Nanobody swaps against the ribosomal processing protease Prp

The starting design is a nanobody modelled against a largely helical surface of Prp, a ribosomal processing cysteine protease from Bacillota.

Target sequence: MIKVQIKRNNKYITQIKIKGHAQFGEYGKDLVCAGVSAVATGICNTLAKKGFLEEKKCAIILKNGNIMIDVYENDEVMQVILETLVISLESFTEDYHQYIKITYEEE

Starting nanobody: QVQLVESGGGLVQAGGSLRLSCAASGYTSSIIVTGWYRQAPGKERELVAGIIVGDGNSYYADSVKGRFTISRDNAKNTVYLQMNSLKPEDTAVYYCAALAWIGKPKIYWGQGTQVTVSS

Predicted structure:
Amino acid sequence: MIKVQIKRNNKYITQIKIKGHAQFGEYGKDLVCAGVSAVATGICNTLAKKGFLEEKKCAIILKNGNIMIDVYENDEVMQVILETLVISLESFTEDYHQYIKITYEEE
Amino acid sequence: QVQLVESGGGLVQAGGSLRLSCAASGYTSSIIVTGWYRQAPGKERELVAGIIVGDGNSYYADSVKGRFTISRDNAKNTVYLQMNSLKPEDTAVYYCAALAWIGKPKIYWGQGTQVTVSS
């Protein structure tokens, strides 16, 4: 099971966590897991290429098949990129809620 | 939408080899992940191998690592599974699968091809 946690403050995304425990890196990947990883990696690469990591506006932690994105300083373009990731992940839940669960937390 | 057709299954002696092919048609440019699953009688369908379109990264079930190789011909929209050092435990119906993004992510399955490994 892929577990996604999305934290918001008012309307702005402050954190995205994507966890499958060791399943992203140790067990055989299924199609949903591979698809989620491809999308999330593309978004993380976009954040890096836009300079948000170098500018320290956000941080990305990749550990044991888990992805965590923390927002330190908000930026309008960064929020569009993060919303794109959220929408993409939500699109998986329409038909594959048995493989992916998304929870939302308001700060 | 996306259609998947497997070929290459059959009967083979233990220690032998087979190569499976899966030809994709339809909205094939929307495929982001493709791979192989198998189902033995009385068991659940399990992952064999997968490949991410684009970067070509592949992944395998532990039971087939070092014996099976997945590859993809992007121009033909065809994914292959080279199966070497076959064991009777590899006997199953092998299904091609693809994850495609057509408005939303959706999984497509082939009809399956039988692989039988005799001892």

The binder's Val33, Tyr37, Leu99 and Ile107 gather around target Leu31. Its CDR3 loop covers target Phe92 and places Lys104 against target Glu94 and Asp95. All structures and effects described here come from computational prediction, not measurement.

The first design swaps binder glycine 103, a CDR3 residue with no steady target contact, to proline. Once this swap is introduced, the predicted interaction weakens. Proline makes no steady contact either, and binder Trp101 loses target Ser91, perhaps because the stiffer backbone reshapes the loop.

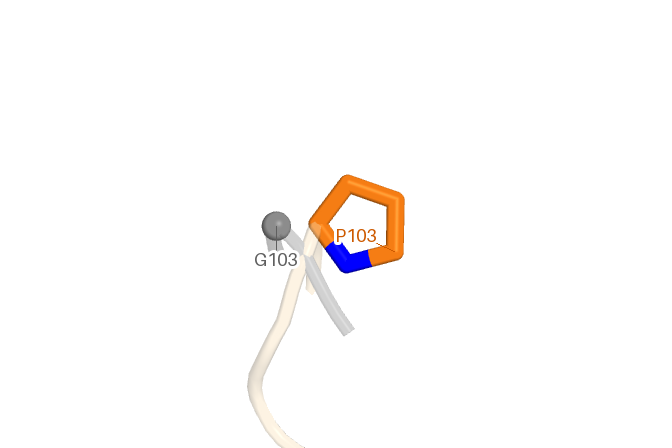
Glycine 103 to proline, with the old residue gray and the new orange; target residues, blue elsewhere, are too distant to appear. In every panel, a dashed line is a polar contact in that particular model; the description keeps to bonds found in a majority of the models.

The next design swaps alanine 97 to serine, tryptophan 101 to histidine, lysine 104 to arginine and proline 105 to histidine. The alanine grazes target Leu31, the lysine forms the salt bridges, and the others cover target Ser91 and Phe92. Following these swaps, Prp is expected to be bound far worse than by the parent. No reliable pose emerges; polar histidines may suit that aromatic patch poorly.

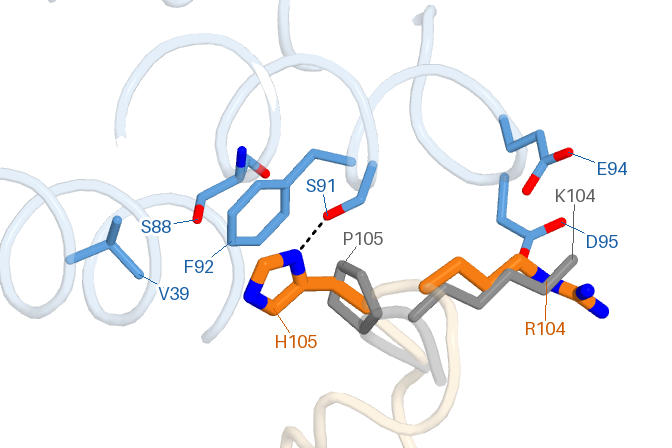
Proline 105 to histidine and lysine 104 to arginine, with target Phe92, Glu94 and Asp95.

Another design combines isoleucine 32 to valine, tyrosine 59 to proline, tryptophan 101 to phenylalanine and isoleucine 107 to valine. The old residues lie by target Gly35, Ala34, Phe92 and Tyr96, respectively. The modelled interaction suffers. Pro59 meets target Phe24 instead, Val107 keeps a backbone hydrogen bond to target Tyr96 but stops packing there, and binder Leu99 leaves target Phe92. No single swap can be blamed.

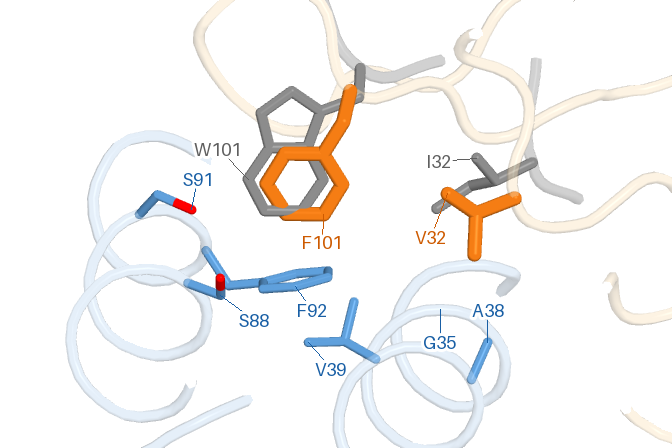
Tryptophan 101 to phenylalanine and isoleucine 32 to valine, with target Gly35, Val39 and Phe92.

Next come tyrosine 59 to arginine, leucine 99 to tyrosine, lysine 104 to alanine and proline 105 to leucine. The original residues touch target Ala34, Leu31, the acidic pair and Phe92, respectively. In the modelled complex, this variant binds far less favorably than the parent. Its placement is uncertain, but alanine cannot form salt bridges, which may contribute.

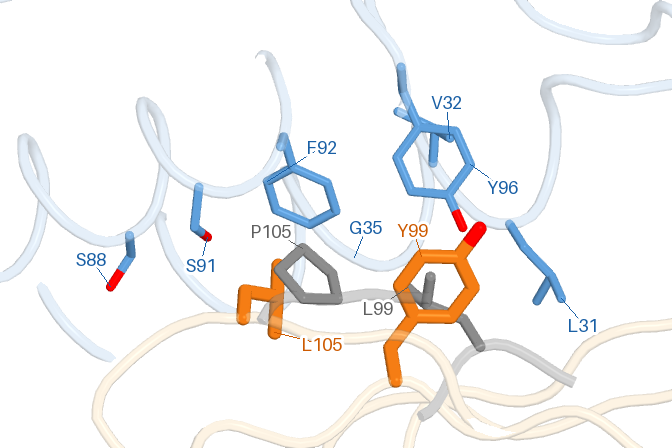
Proline 105 to leucine and leucine 99 to tyrosine, with target Leu31, Ser91 and Phe92.

Valine 33 to tryptophan and tyrosine 59 to proline, both at target Ala34, accompany proline 105 to threonine at target Phe92 and lysine 106 to tyrosine near target Tyr96. With these introduced, the predicted interaction weakens sharply. The complex has no dependable arrangement; crowding by tryptophan is one possible cause.

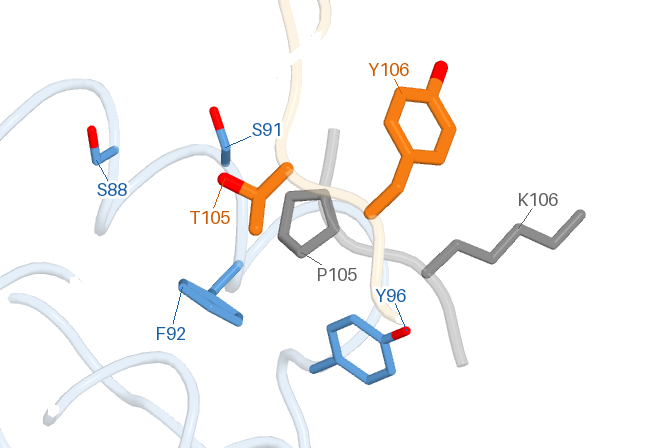
Proline 105 to threonine and lysine 106 to tyrosine, with target Ser91, Phe92 and Tyr96.

Valine 33 to phenylalanine, alone, replaces a CDR1 side chain resting on target Leu31 and Ala34. Following this swap, Prp is predicted to be bound far worse than by the parent. The binder cannot be placed confidently, suggesting that this spot lacks room for a ring.

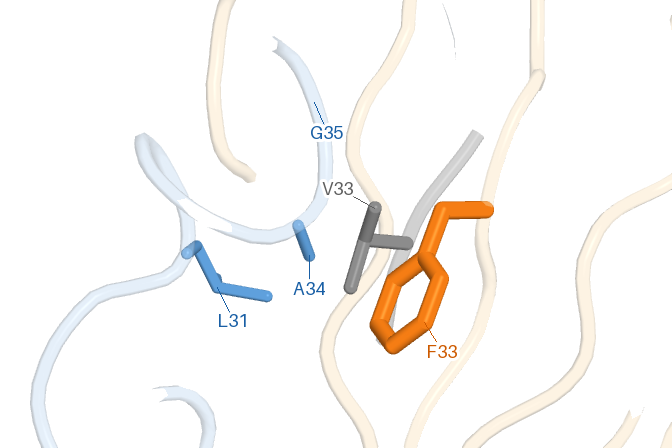
Valine 33 to phenylalanine, with target Leu31, Ala34 and Gly35.

Tyrosine 59 to phenylalanine removes the hydroxyl from a CDR2 ring lying against target Ala34. The computed interaction benefits, and this design becomes the parent. Phe59 keeps that contact and adds target Tyr27, although binder Val33 and Ile107 slip off target Leu31. The less polar ring probably settles more easily against these hydrophobic neighbors.

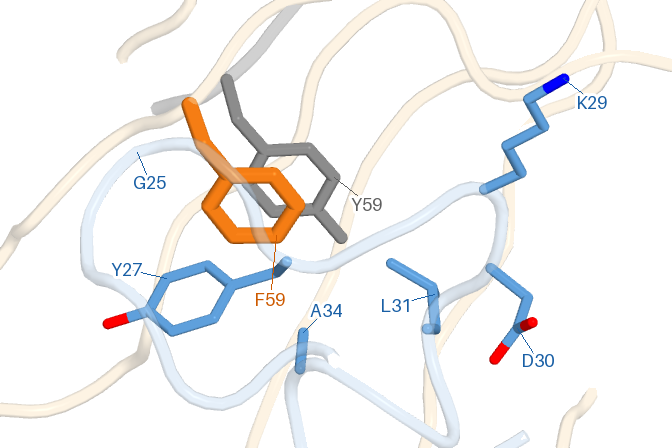
Tyrosine 59 to phenylalanine, with target Tyr27, Leu31 and Ala34.

Tryptophan 101 to phenylalanine shrinks the ring covering target Ser88, Ser91 and Phe92. The variant is computed to bind about as favorably as the parent, which is retained. Phe101 loses target Ser91 but holds the others, so the smaller ring seems sufficient.

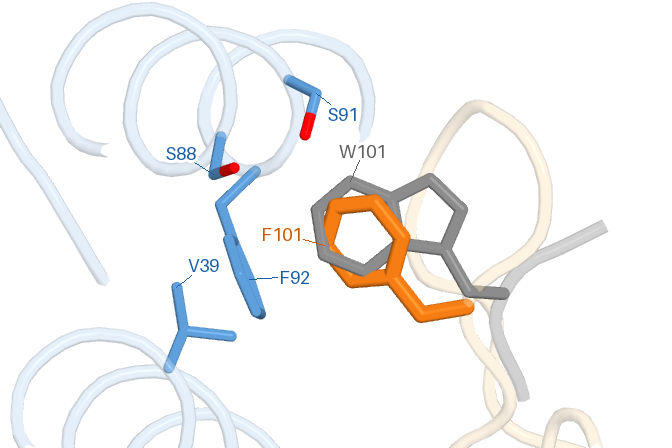
Tryptophan 101 to phenylalanine, with target Ser88, Ser91 and Phe92.

The following design swaps isoleucine 52 to leucine, phenylalanine 59 to isoleucine, leucine 99 to aspartate and lysine 106 to phenylalanine. The old residues sit by target Ala38, Tyr27, Leu31 and Tyr96, respectively. Once these swaps are made, the modelled interaction weakens greatly. No trustworthy pose results, and burying aspartate's charge in a nonpolar patch is a plausible cause.

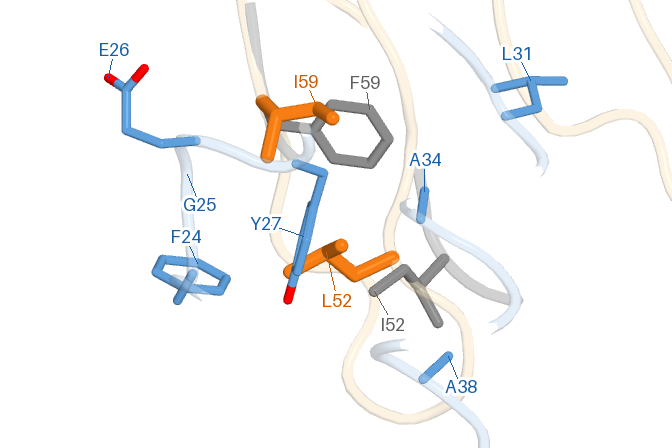
Phenylalanine 59 to isoleucine and isoleucine 52 to leucine, overlaid on the parent's pose, with target Tyr27, Ala34 and Ala38.

Isoleucine 52 to phenylalanine enlarges the CDR2 residue on target Ala38. Following this swap, Prp is expected to be bound about as well as by the parent, which stays. The ring also reaches target Ala34, and binder Val33 regains target Leu31, but these additions bring no clear advantage.

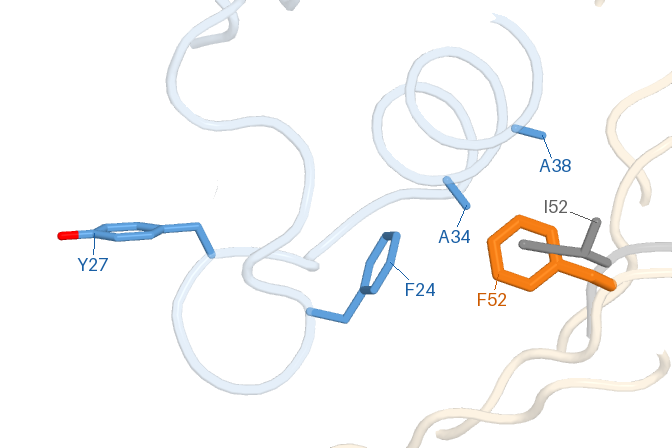
Isoleucine 52 to phenylalanine, with target Ala34 and Ala38.

Binder glycine 35 to threonine adds a side chain where CDR1 only brushes target Leu31. The predicted interaction suffers badly. Thr35 presses against that leucine, while binder Phe59 shifts from target Tyr27 to Phe24. The glycine probably leaves space that the target's leucine needs.

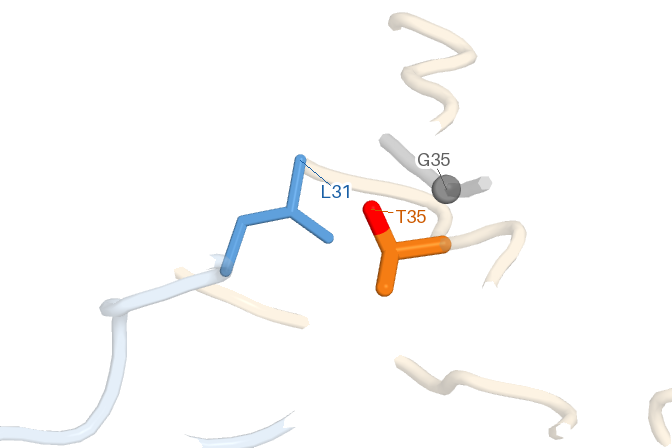
Binder glycine 35 to threonine, with target Leu31.

Threonine 34 to isoleucine and alanine 98 to tyrosine, both at the fringe of target Leu31, join isoleucine 52 to phenylalanine at target Ala38 and tryptophan 101 to glycine at target Phe92. This variant is predicted to bind less favorably than the parent. Phe52 spreads onto target Tyr27 and Ala34, but Gly101 has no steady contact and Lys104 loses target Asp95. Removing the ring at 101 may be the main cost.

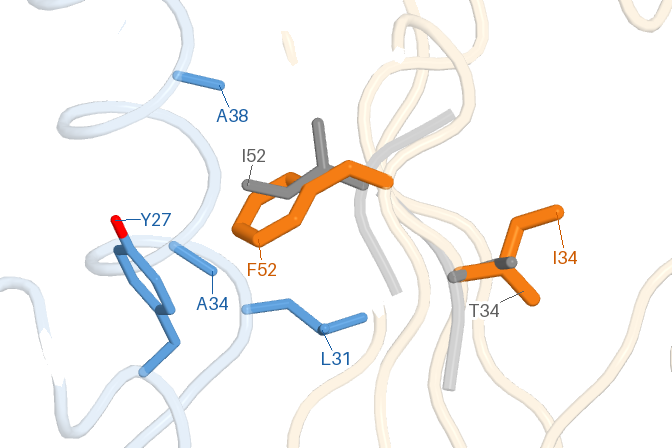
Isoleucine 52 to phenylalanine and threonine 34 to isoleucine, with target Tyr27, Leu31, Ala34 and Ala38.

Another design carries isoleucine 32 to leucine, isoleucine 52 to phenylalanine, tryptophan 101 to phenylalanine and isoleucine 107 to valine. The old residues lie by target Gly35, Ala38, Phe92 and Tyr96, respectively. Once these are introduced, the predicted interaction strengthens, and all four pass into the new parent. Phe52 spans target Ala34 and Ala38, Phe101 reaches target Val39, Leu99 gains target Gly35, and Val107 keeps the backbone hydrogen bond. Both phenylalanine swaps are roughly neutral alone, so the gain may come from the other swaps or from the combination.

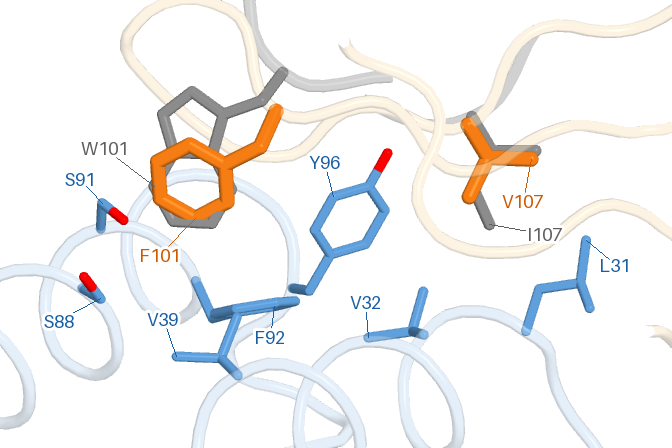
Tryptophan 101 to phenylalanine and isoleucine 107 to valine, with target Val39, Phe92 and Tyr96.

Valine 33 to glutamate puts a charge where the binder meets target Leu31 and Ala34. Following this swap, Prp is predicted to be bound far worse than by the parent. Glu33 hydrogen bonds to the backbone of target Gly35, but binder Leu99 loses that residue and Phe101 loses target Ser88. The new bond probably cannot repay the cost of burying a longer, charged side chain.

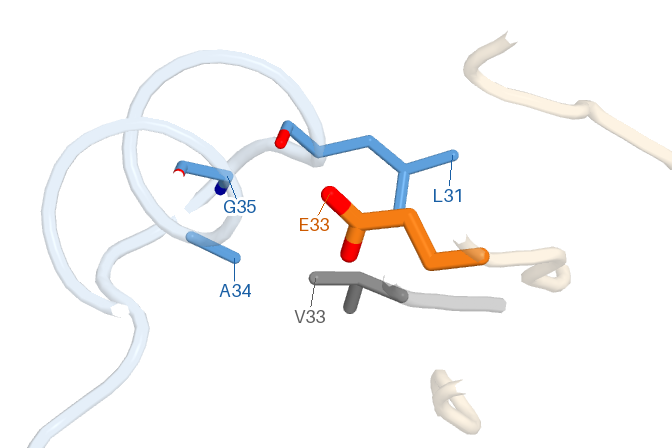
Valine 33 to glutamate, with target Leu31, Ala34 and Gly35.

Next are phenylalanine 52 to arginine, leucine 99 to valine, glycine 103 to threonine and proline 105 to tyrosine. The glycine has no steady partner, while the others touch target Ala38, Leu31 and Phe92, respectively. The modelled interaction suffers. Arg52 trades target Ala34 for Phe24, and Tyr105 covers target Ser88 and Phe92, which Phe101 loses. The tyrosine may be displacing its neighbor, though its effect is not isolated.

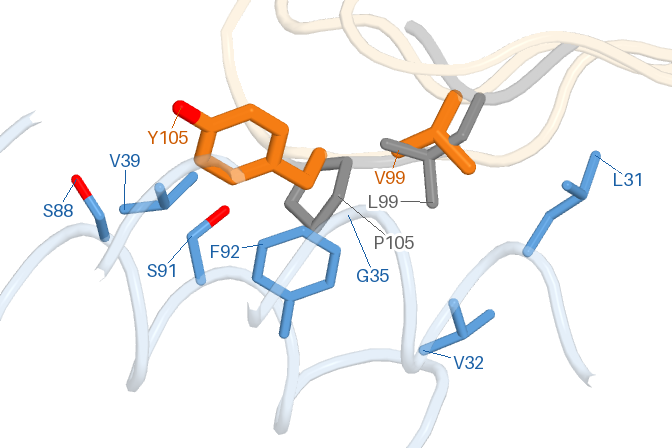
Proline 105 to tyrosine and leucine 99 to valine, with target Leu31, Val39, Ser88 and Phe92.

A further design swaps valine 33 to glutamine, phenylalanine 101 to leucine, lysine 104 to serine and valine 107 to glutamate. The originals engage target Leu31, Phe92, the acidic pair and Tyr96, respectively. In the modelled complex, this variant binds far less favorably than the parent. Its pose is unresolved; lost salt bridges and added polarity could both matter.

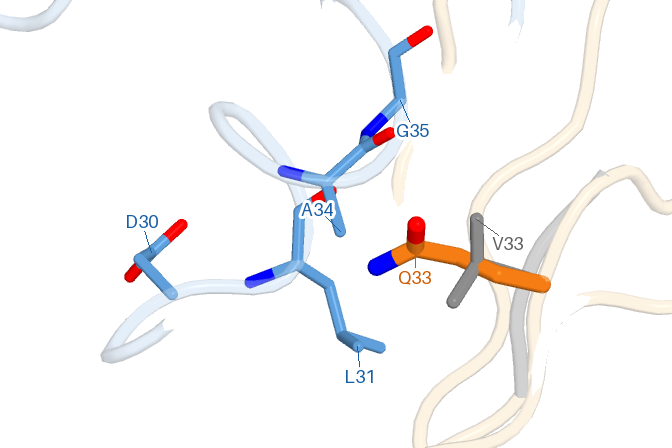
Valine 33 to glutamine, overlaid on the parent's pose, with target Leu31 and Ala34.

Binder glycine 35 to asparagine places an amide where the glycine skims target Leu31. Once it is introduced, the predicted interaction weakens sharply. Asn35 contacts that leucine, while binder Tyr37 loses its hydrogen bond to the leucine's backbone and binder Leu47 leaves target Asp30 and Leu31. As with threonine, a side chain here seems to disturb how the surfaces fit.

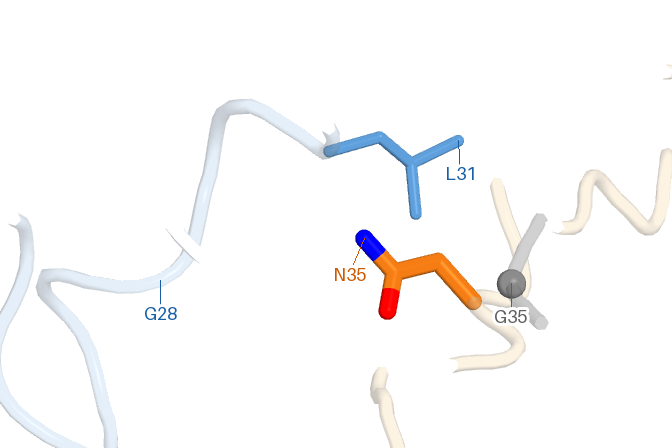
Binder glycine 35 to asparagine, with target Gly28 and Leu31.

The best design overall carries Leu32, Phe52, Phe59, Phe101 and Val107. It is predicted to bind far better than the starting design, with moderate confidence in the modelled interface.

Final nanobody: QVQLVESGGGLVQAGGSLRLSCAASGYTSSILVTGWYRQAPGKERELVAGIFVGDGNSFYADSVKGRFTISRDNAKNTVYLQMNSLKPEDTAVYYCAALAFIGKPKVYWGQGTQVTVSS

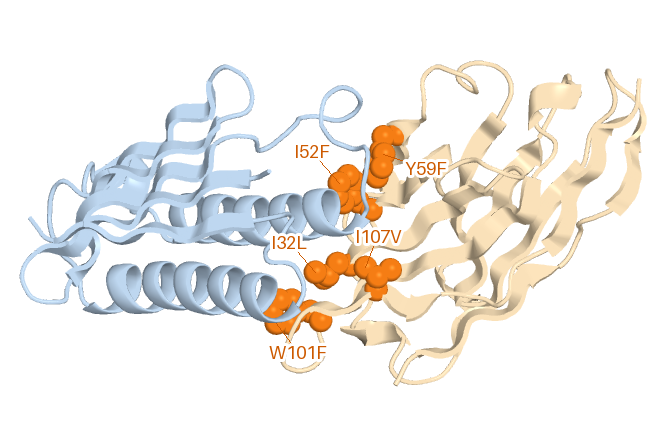
The final complex, with the target pale blue, the binder pale orange and side chains that differ from the start as orange spheres.

The predictions favor a close, largely nonpolar fit around target Leu31, formed by binder Val33, Leu99 and the framework residues Tyr37 and Leu47, with glycine at binder position 35 leaving room. Against target Ala34 they prefer phenylalanine to tyrosine at binder position 59, while position 52 accepts isoleucine or phenylalanine over target Ala38. In CDR3, the favored designs keep an aromatic residue at 101 and Pro105 over target Phe92, Lys104 beside target Glu94 and Asp95, and a backbone hydrogen bond from 107 to target Tyr96, although 104, 105 and 107 are never changed alone. The predictions disfavor bulk or negative charge at binder position 33, threonine or asparagine at 35, and proline at 103.